Engineer: The target is a surface antigen domain-containing protein from Hyphomicrobiales, possibly just one domain of it: MTGRLTGGLVGDRSKSRAASETVSAAAAALYAAWQVDDLGRQLDDGDRRLAAEADFVALETGGAGIARDWHNPATGRHGQVTPGPAYAVNQYTCRDFVDAVVVDSRRETRRSTACRQPDGSWRPIS

The starting binder is a nanobody: DVQLQESGGGLVQAGGSLRLSCAASGSISSIGFLGWWRQAPGKEREFVARIVSGQPIRLADSVKGRFTISIDSAENTLALQMNRLKPEDTAVYYCFAFNNGMYWGQGTQVTVSS

Structure prediction before any mutation:
């Protein structure tokens, strides 16, 4: 069970506890966006990492309008990300997406745009 | 590489209008993603309006019905027409382009007085 939680599906090559507290390379830019966002500042780093990985999976594989949930058992916080339809900008694929987070019984939302980079990561642009 | 330069900012009374322009070093009509963001003191930079090739124009809810975004191919500029300005619209306005990378202008100050 633990192996599925530590991201065997996301290509993380780190084996340590400190490395497991970092996001995958593919989600790094999404995580950085959470760190400076007003909603993201209401979360701890574990929440932001889970949210960023959920954002990546939703952008990479999610169907338009299909929500993907995340839950941090250490904090009890949870949220979801809903990607929009993909569209082309030159050679890049871009998607709008909506994050929703429940903090102190309040549901807060954030609308964003990200574009898939040649290295397979998604970079937020809004 | 795209270089962007905003112009048209200034001081205006509430209810007034301003037109911002953004000049680009290359052909602006070939850039697939163009937009305007703004940043008020002490706040995060926030979305205002965008044009994406093949997609509907999108405006932030706070500016719908008041602002219009357009490309002027003859002048090679991105424009933001701002009508019925409110003090809440006071910010530095940044032109944005996404084309192999993210490119921002230096910003132009818009100040709306009561």
């Amino acid at each position: 069970m633990t192996g599925r939680l530590t991201g065997g599906l996301v290509g993380d090559r780190s084996k340590s506890r400190a490395a497991s507290e970092t996001v995958s390379a593919a989600a790094a830019a999404l995580y950085a966006a959470w760190q400076v966002d007003d909603l993201g500042r209401q979360l701890d780093d574990g929440d932001r990492r889970l949210a960023a990985e959920a954002d990546f999976v939703a952008l990479e594989t999610g169907g338009a309008g299909i929500a993907r949930d995340w839950h941090n058992p250490a904090t009890g916080r949870h949220g979801q990300v809903t990607p929009g339809p993909a569209y082309a900008v030159n050679q890049y694929t871009c998607r709008d997406f909506v994050d929703a987070v429940v903090v102190d019984s309040r549901r807060e939302t954030r609308r964003s745009t990200a574009c898939r980079q040649p290295d397979g990561s998604w970079r937020p642009i809004s | 590489d795209v270089q962007l330069q905003e112009s048209g900012g200034g001081l205006v009374q509430a209810g007034g209008s301003l037109r911002l322009s953004c000049a680009a070093s290359g052909s602006i009509s070939s850039i697939g993603f163009l937009g305007w963001w703004r940043q008020a003191p002490g706040k995060e930079r926030e979305f205002v309006a965008r044009i994406v090739s093949g997609q509907p124009i999108r405006l932030a809810d706070s500016v719908k019905g008041r602002f219009t975004i357009s490309i002027d191919s003859a002048e090679n500029t991105l424009a933001l027409q701002m009508n019925r300005l409110k003090p809440e619209d006071t910010a530095v306005y940044y032109c944005f382009a996404f084309n192999n990378g993210m490119y921002w202008g230096q910003g132009t100050q818009v100040t709306v007085s009561s």

Where does it sit?

Analyst: On the target's strands carrying Y87, V89, Y92, D96 and C115, and on loops including N90 and I125. All structures and binding outcomes here are predictions from modelled interfaces, not measurements. Numbering is sequential along each chain, with no antibody scheme.

Engineer: Take R to N at position 50 and N to S at position 99 of the binder. Would that variant bind less well than the start?

Analyst: Yes, far less well, by prediction. In CDR2, R50 forms a salt bridge with target D96 and a hydrogen bond with target Y87. In CDR3, N99 hydrogen-bonds to target N90. The variant has no reliable pose. Losing the charge is a plausible cause, but the edits aren't separated.

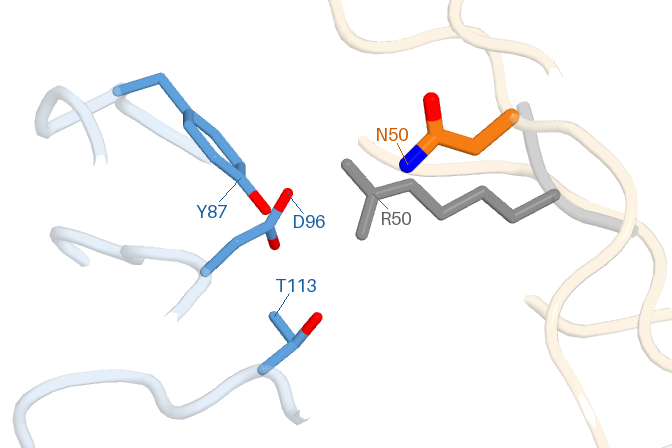
R to N at position 50, with the old side chain gray, the new one orange, and target Y87, D96 and T113 blue. The close-ups each come from a single predicted structure, whose polar contacts are dashed; some don't hold up in repeat predictions, and the text doesn't count them.

Engineer: Would ordering F to Y at position 33 give me a better binder?

Analyst: No, an equivalent one is predicted. Either ring at this CDR1 position rests against target V89 and I125, so the hydroxyl seems tolerated here. F33 stays.

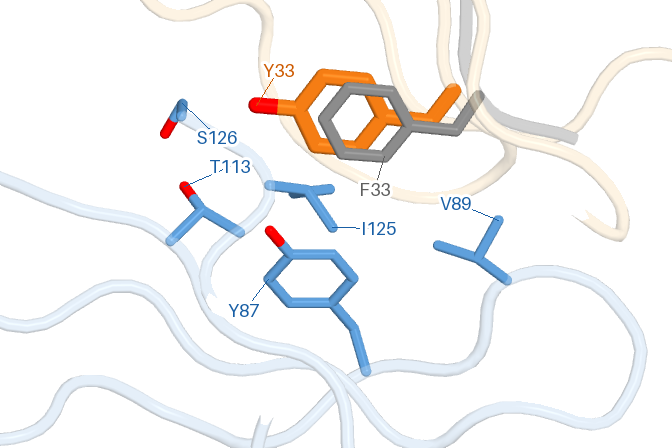
F to Y at position 33, with target Y87, V89 and I125.

Engineer: If built, would V to N at position 52 with N to Q at position 100 beat the working design?

Analyst: Probably not; it is predicted to fall far short. V52 in CDR2 lies against target Y87, while N100 in CDR3 hydrogen-bonds to target Q91 and Y92. No credible pose emerges. One edit makes a nonpolar contact polar and the other lengthens an amide; either could be responsible.

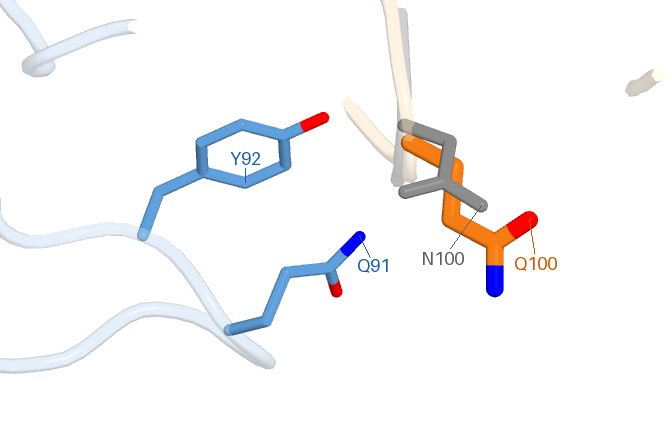
N to Q at position 100, with target Q91 and Y92.

Engineer: Does F to K at position 33 with S to N at position 53 retain less affinity?

Analyst: Yes, much less is expected. S53 in CDR2 only grazes target A88, whereas F33 covers target V89 and I125. A charge on that greasy patch is the likelier problem, though that is an inference from paired edits with no dependable pose.

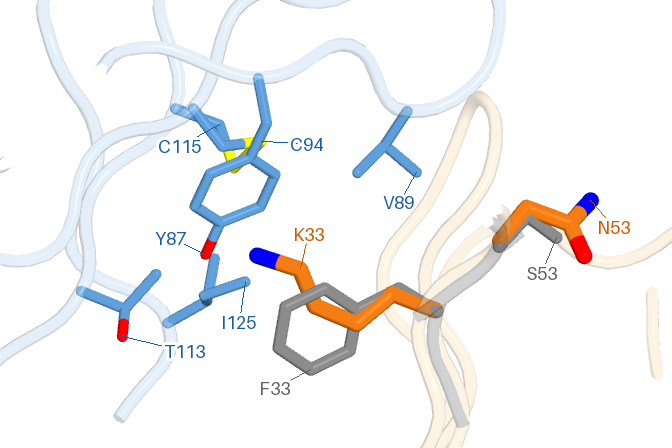
F to K at position 33 and S to N at position 53, laid onto the earlier pose, with target Y87, V89 and I125.

Engineer: Is F to N at position 98 likely to gain or lose affinity?

Analyst: It is predicted to lose a great deal. F98 in CDR3 nestles among target V89, Y92, C115 and I125. The variant finds no convincing placement, presumably because a small amide suits that hydrophobic surface poorly.

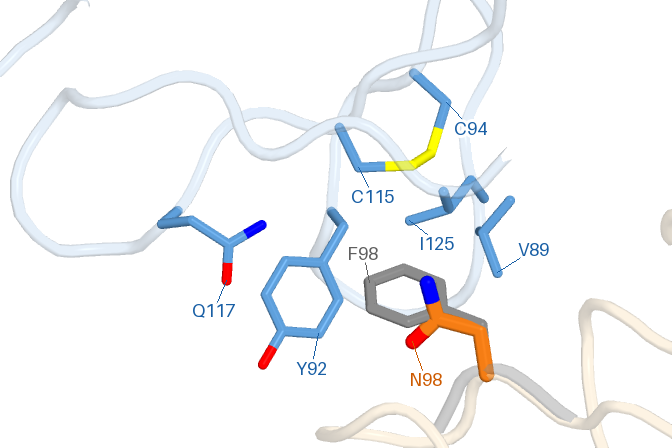
F to N at position 98, laid onto the earlier pose, with target V89, Y92, C115 and I125.

Engineer: Consider V to Y at position 52 with F to T at position 98. Does that raise, lower or preserve binding?

Analyst: It sharply lowers predicted binding, leaving no trustworthy pose. Threonine probably covers too little of the patch F98 occupies. Tyrosine might also crowd target Y87, but its effect isn't isolated.

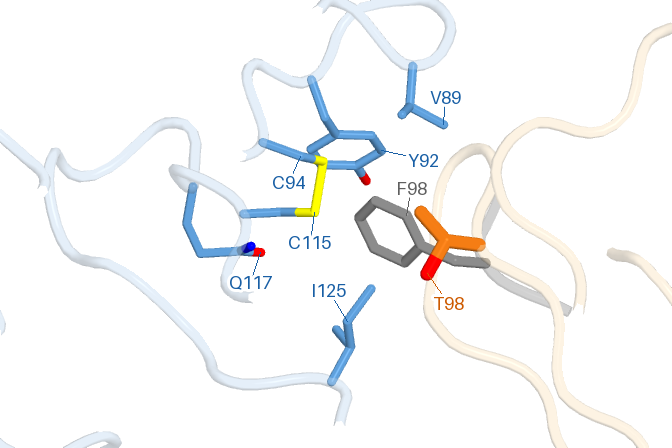
F to T at position 98, with target V89, Y92, C115 and I125.

Engineer: Would I to F at position 31 with N to R at position 99 bind less well?

Analyst: No, it is predicted to bind better, and becomes the working design. In CDR1, I31 has no steady contact, while F31 brushes target N90. R99 lies against that same residue, replacing N99's hydrogen bond, and the backbones of binder S30 and G32 gain hydrogen bonds to it. CDR1 may be better seated, though neither edit alone can take the credit.

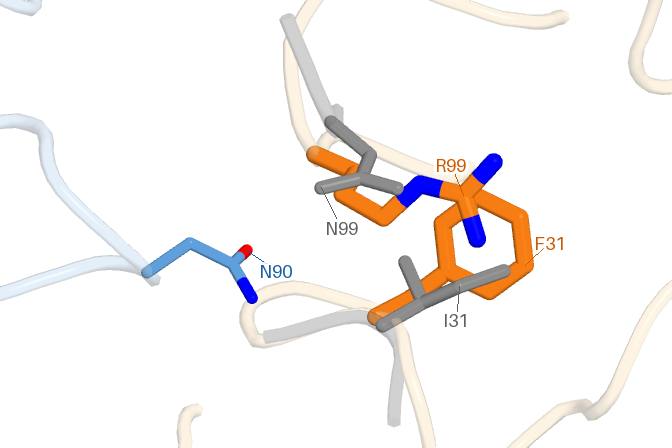
N to R at position 99 and I to F at position 31, with target N90.

Engineer: Would R to Y at position 50 give me a better binder than that?

Analyst: No, a far worse one is predicted, with no settled pose. Tyrosine can hydrogen-bond, but cannot replace the salt bridge to target D96. That suggests the positive charge matters.

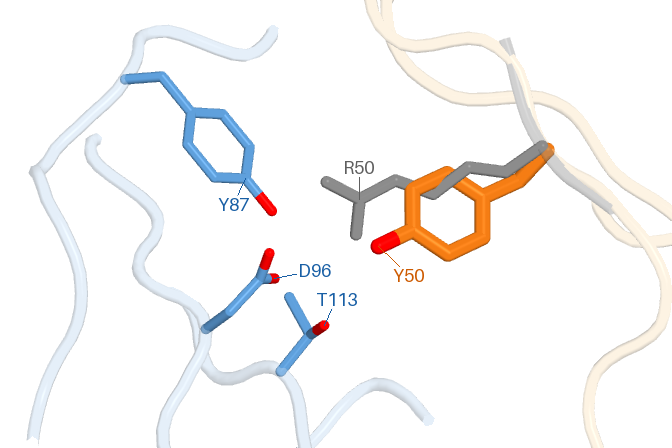
R to Y at position 50, laid onto the earlier pose, with target Y87, D96 and T113.

Engineer: Would F to E at position 98, if built, beat the working design?

Analyst: Probably not; it falls far short in the modelling and has no reliable placement. Burying a carboxylate against target V89, Y92, C115 and I125 would probably cost its hydration with little in return.

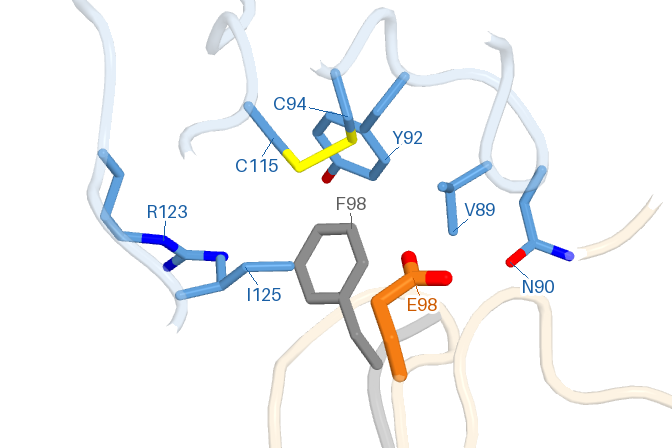
F to E at position 98, laid onto the earlier pose, with target V89, Y92, C115 and I125.

Engineer: Does F to I at position 31 with N to S at position 100 retain less affinity?

Analyst: Yes, less is predicted. I31 loses the light touch on target N90, and the bonds from binder S30 and G32 disappear. S100 only skims target Y92 and R123, lacking N100's backbone hydrogen bond to Y92. Either loss could contribute.

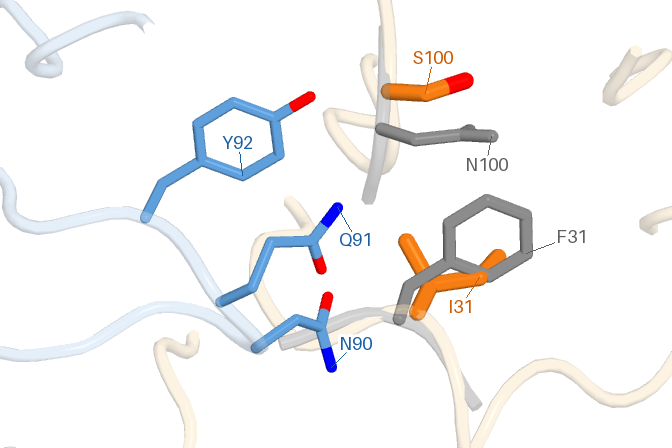
N to S at position 100 and F to I at position 31, with target N90, Q91 and Y92.

Engineer: Should Q to Y at position 55 with N to W at position 100 gain or lose affinity?

Analyst: It is expected to lose affinity. In CDR2, Y55 keeps Q55's contact with target Y87 and adds a hydrogen bond to the backbone of target A88. But W100 makes only glancing contact with target Y92, losing the backbone bond, and CDR1's bonds to target N90 go too. Added packing on target Y87 and I125 apparently doesn't compensate.

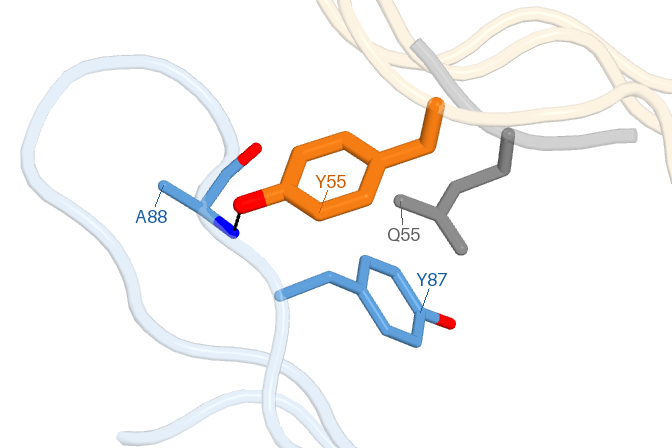
Q to Y at position 55, with target Y87 and A88.

Engineer: Consider S to P at position 53. What does it do to binding?

Analyst: It preserves predicted binding. The faint contact with target A88 goes, as does binder F98's contact with target C115, at no evident cost. Position 53 seems peripheral, and serine stays.

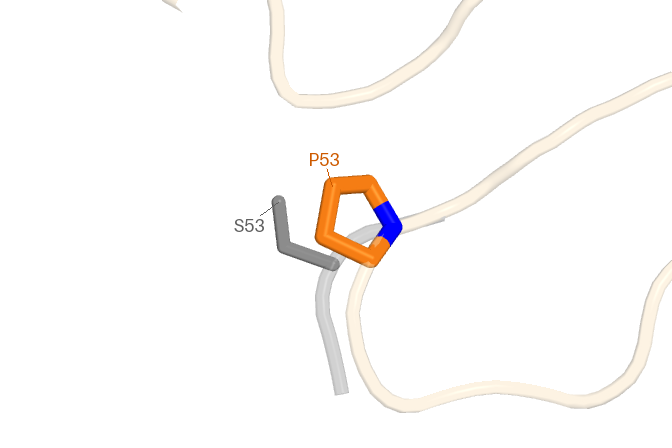
S to P at position 53, with no target residue close enough to be drawn.

Engineer: Would F to Q at position 31 bind less well?

Analyst: Yes, less well in the prediction. Q31 has no steady contact, and binder S30 and G32 lose their bonds to target N90, although R99's backbone gains one. The ring may help shape CDR1, since its own contact is so slight.

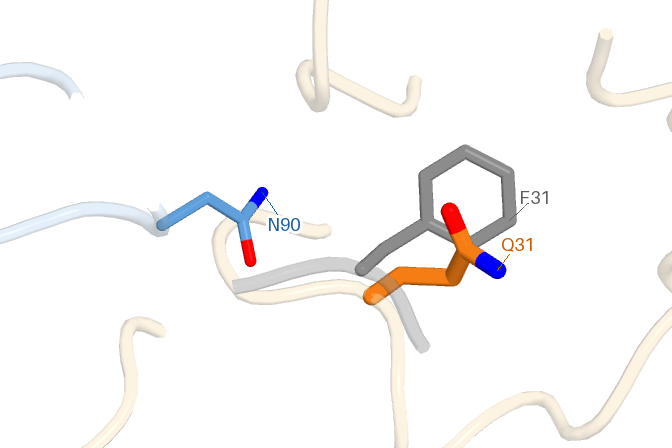
F to Q at position 31, with target N90.

Engineer: Would ordering F to L at position 98 give me a better binder?

Analyst: Yes, a far better one is predicted, and it becomes the working design. L98 keeps target V89, Y92 and C115 but leaves I125, which binder W37 now reaches instead of S126. Binder F33 gains target Y87, and binder G101's backbone hydrogen-bonds to target Y92. A smaller, still hydrophobic side chain may let the surfaces fit more closely. CDR1's bonds to target N90 vanish, so they appear dispensable in this arrangement.

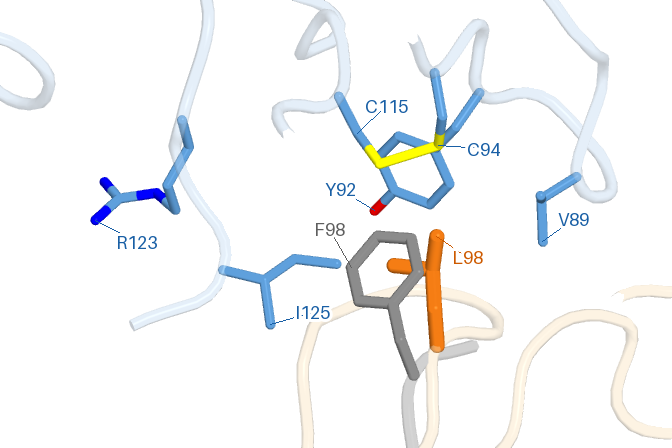
F to L at position 98, with target V89, Y92, C115 and I125.

Engineer: On this background, would R to Y at position 50 beat the working design?

Analyst: Probably not; it is predicted to fall far short, again without a credible pose. R50 now hydrogen-bonds to target Y87 and T113 besides pairing with D96, a network tyrosine seems unable to reproduce.

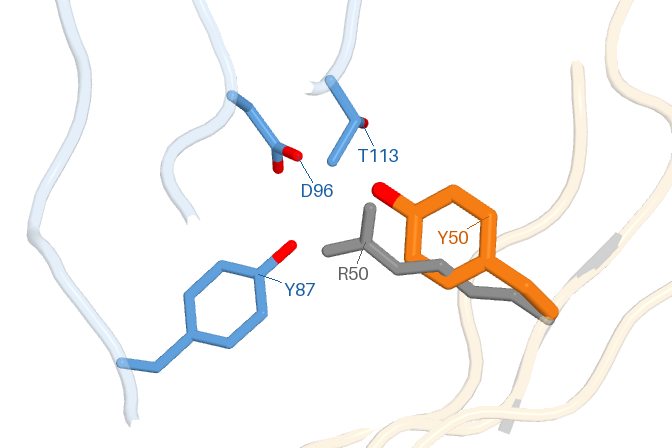
R to Y at position 50, laid onto the earlier pose, with target Y87, D96 and T113.

Engineer: Does F to Y at position 33 retain less affinity now?

Analyst: Yes, far less is predicted, although the same edit is neutral in the starting design. F33 now touches target Y87, V89, T113 and I125; Y33 keeps only V89 and I125. Binder R50's bond to target T113 and binder G101's to target Y92 disappear, while CDR1's bonds to target N90 return. The closer fit may leave no room for a hydroxyl.

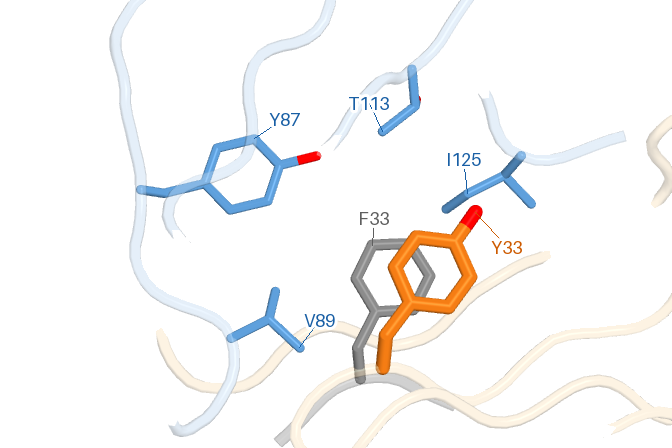
F to Y at position 33, with target Y87, V89, T113 and I125.

Engineer: Is R to F at position 50 likely to gain or lose affinity?

Analyst: It is predicted to lose heavily, with no dependable pose. Phenylalanine offers neither a charge for target D96 nor hydrogen bonds for target Y87 and T113, which probably explains it.

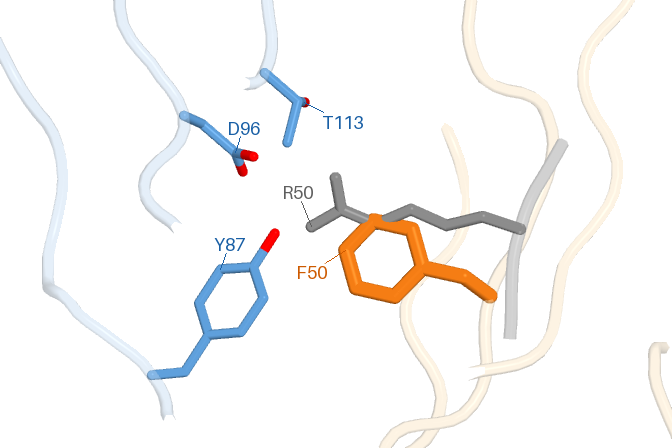
R to F at position 50, with target Y87, D96 and T113.

Engineer: Which design is best overall?

Analyst: The one carrying I to F at position 31, F to L at position 98 and N to R at position 99. It has a confidently modelled interface and is predicted to bind far better than the start: DVQLQESGGGLVQAGGSLRLSCAASGSISSFGFLGWWRQAPGKEREFVARIVSGQPIRLADSVKGRFTISIDSAENTLALQMNRLKPEDTAVYYCFALRNGMYWGQGTQVTVSS

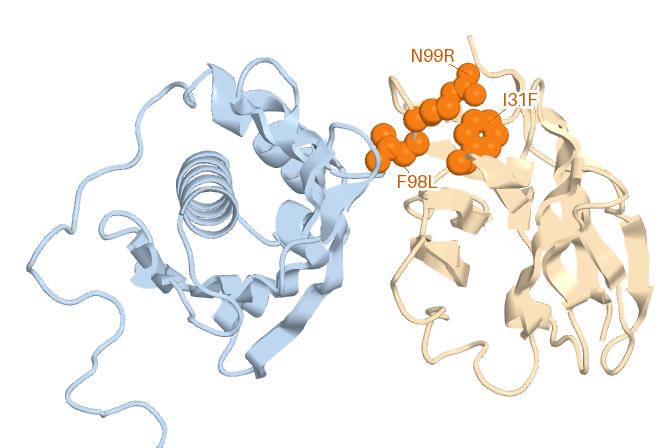
The final complex, with the target pale blue, the binder pale orange, and side chains that differ from the start as orange spheres.

Engineer: What does this target want from a binder?

Analyst: The predictions favor arginine at 50 facing target D96, leucine at 98 against target V89, Y92 and C115, and phenylalanine at 33 beside that leucine's patch. They also favor F31 with R99, though neither keeps a steady contact in the final design. V52, Q55 and N100 are reasonable to keep, but are changed only in paired edits. Binder R58 also pairs with target D96, and binder W37, F96, M102 and W104 surround target I125, all untested. Position 53 looks tolerant.

The predictions argue against uncharged residues at 50, polar or charged ones at 98, and tyrosine at 33 once L98 is present. An edit that is harmless in one design needs rechecking after the fit changes.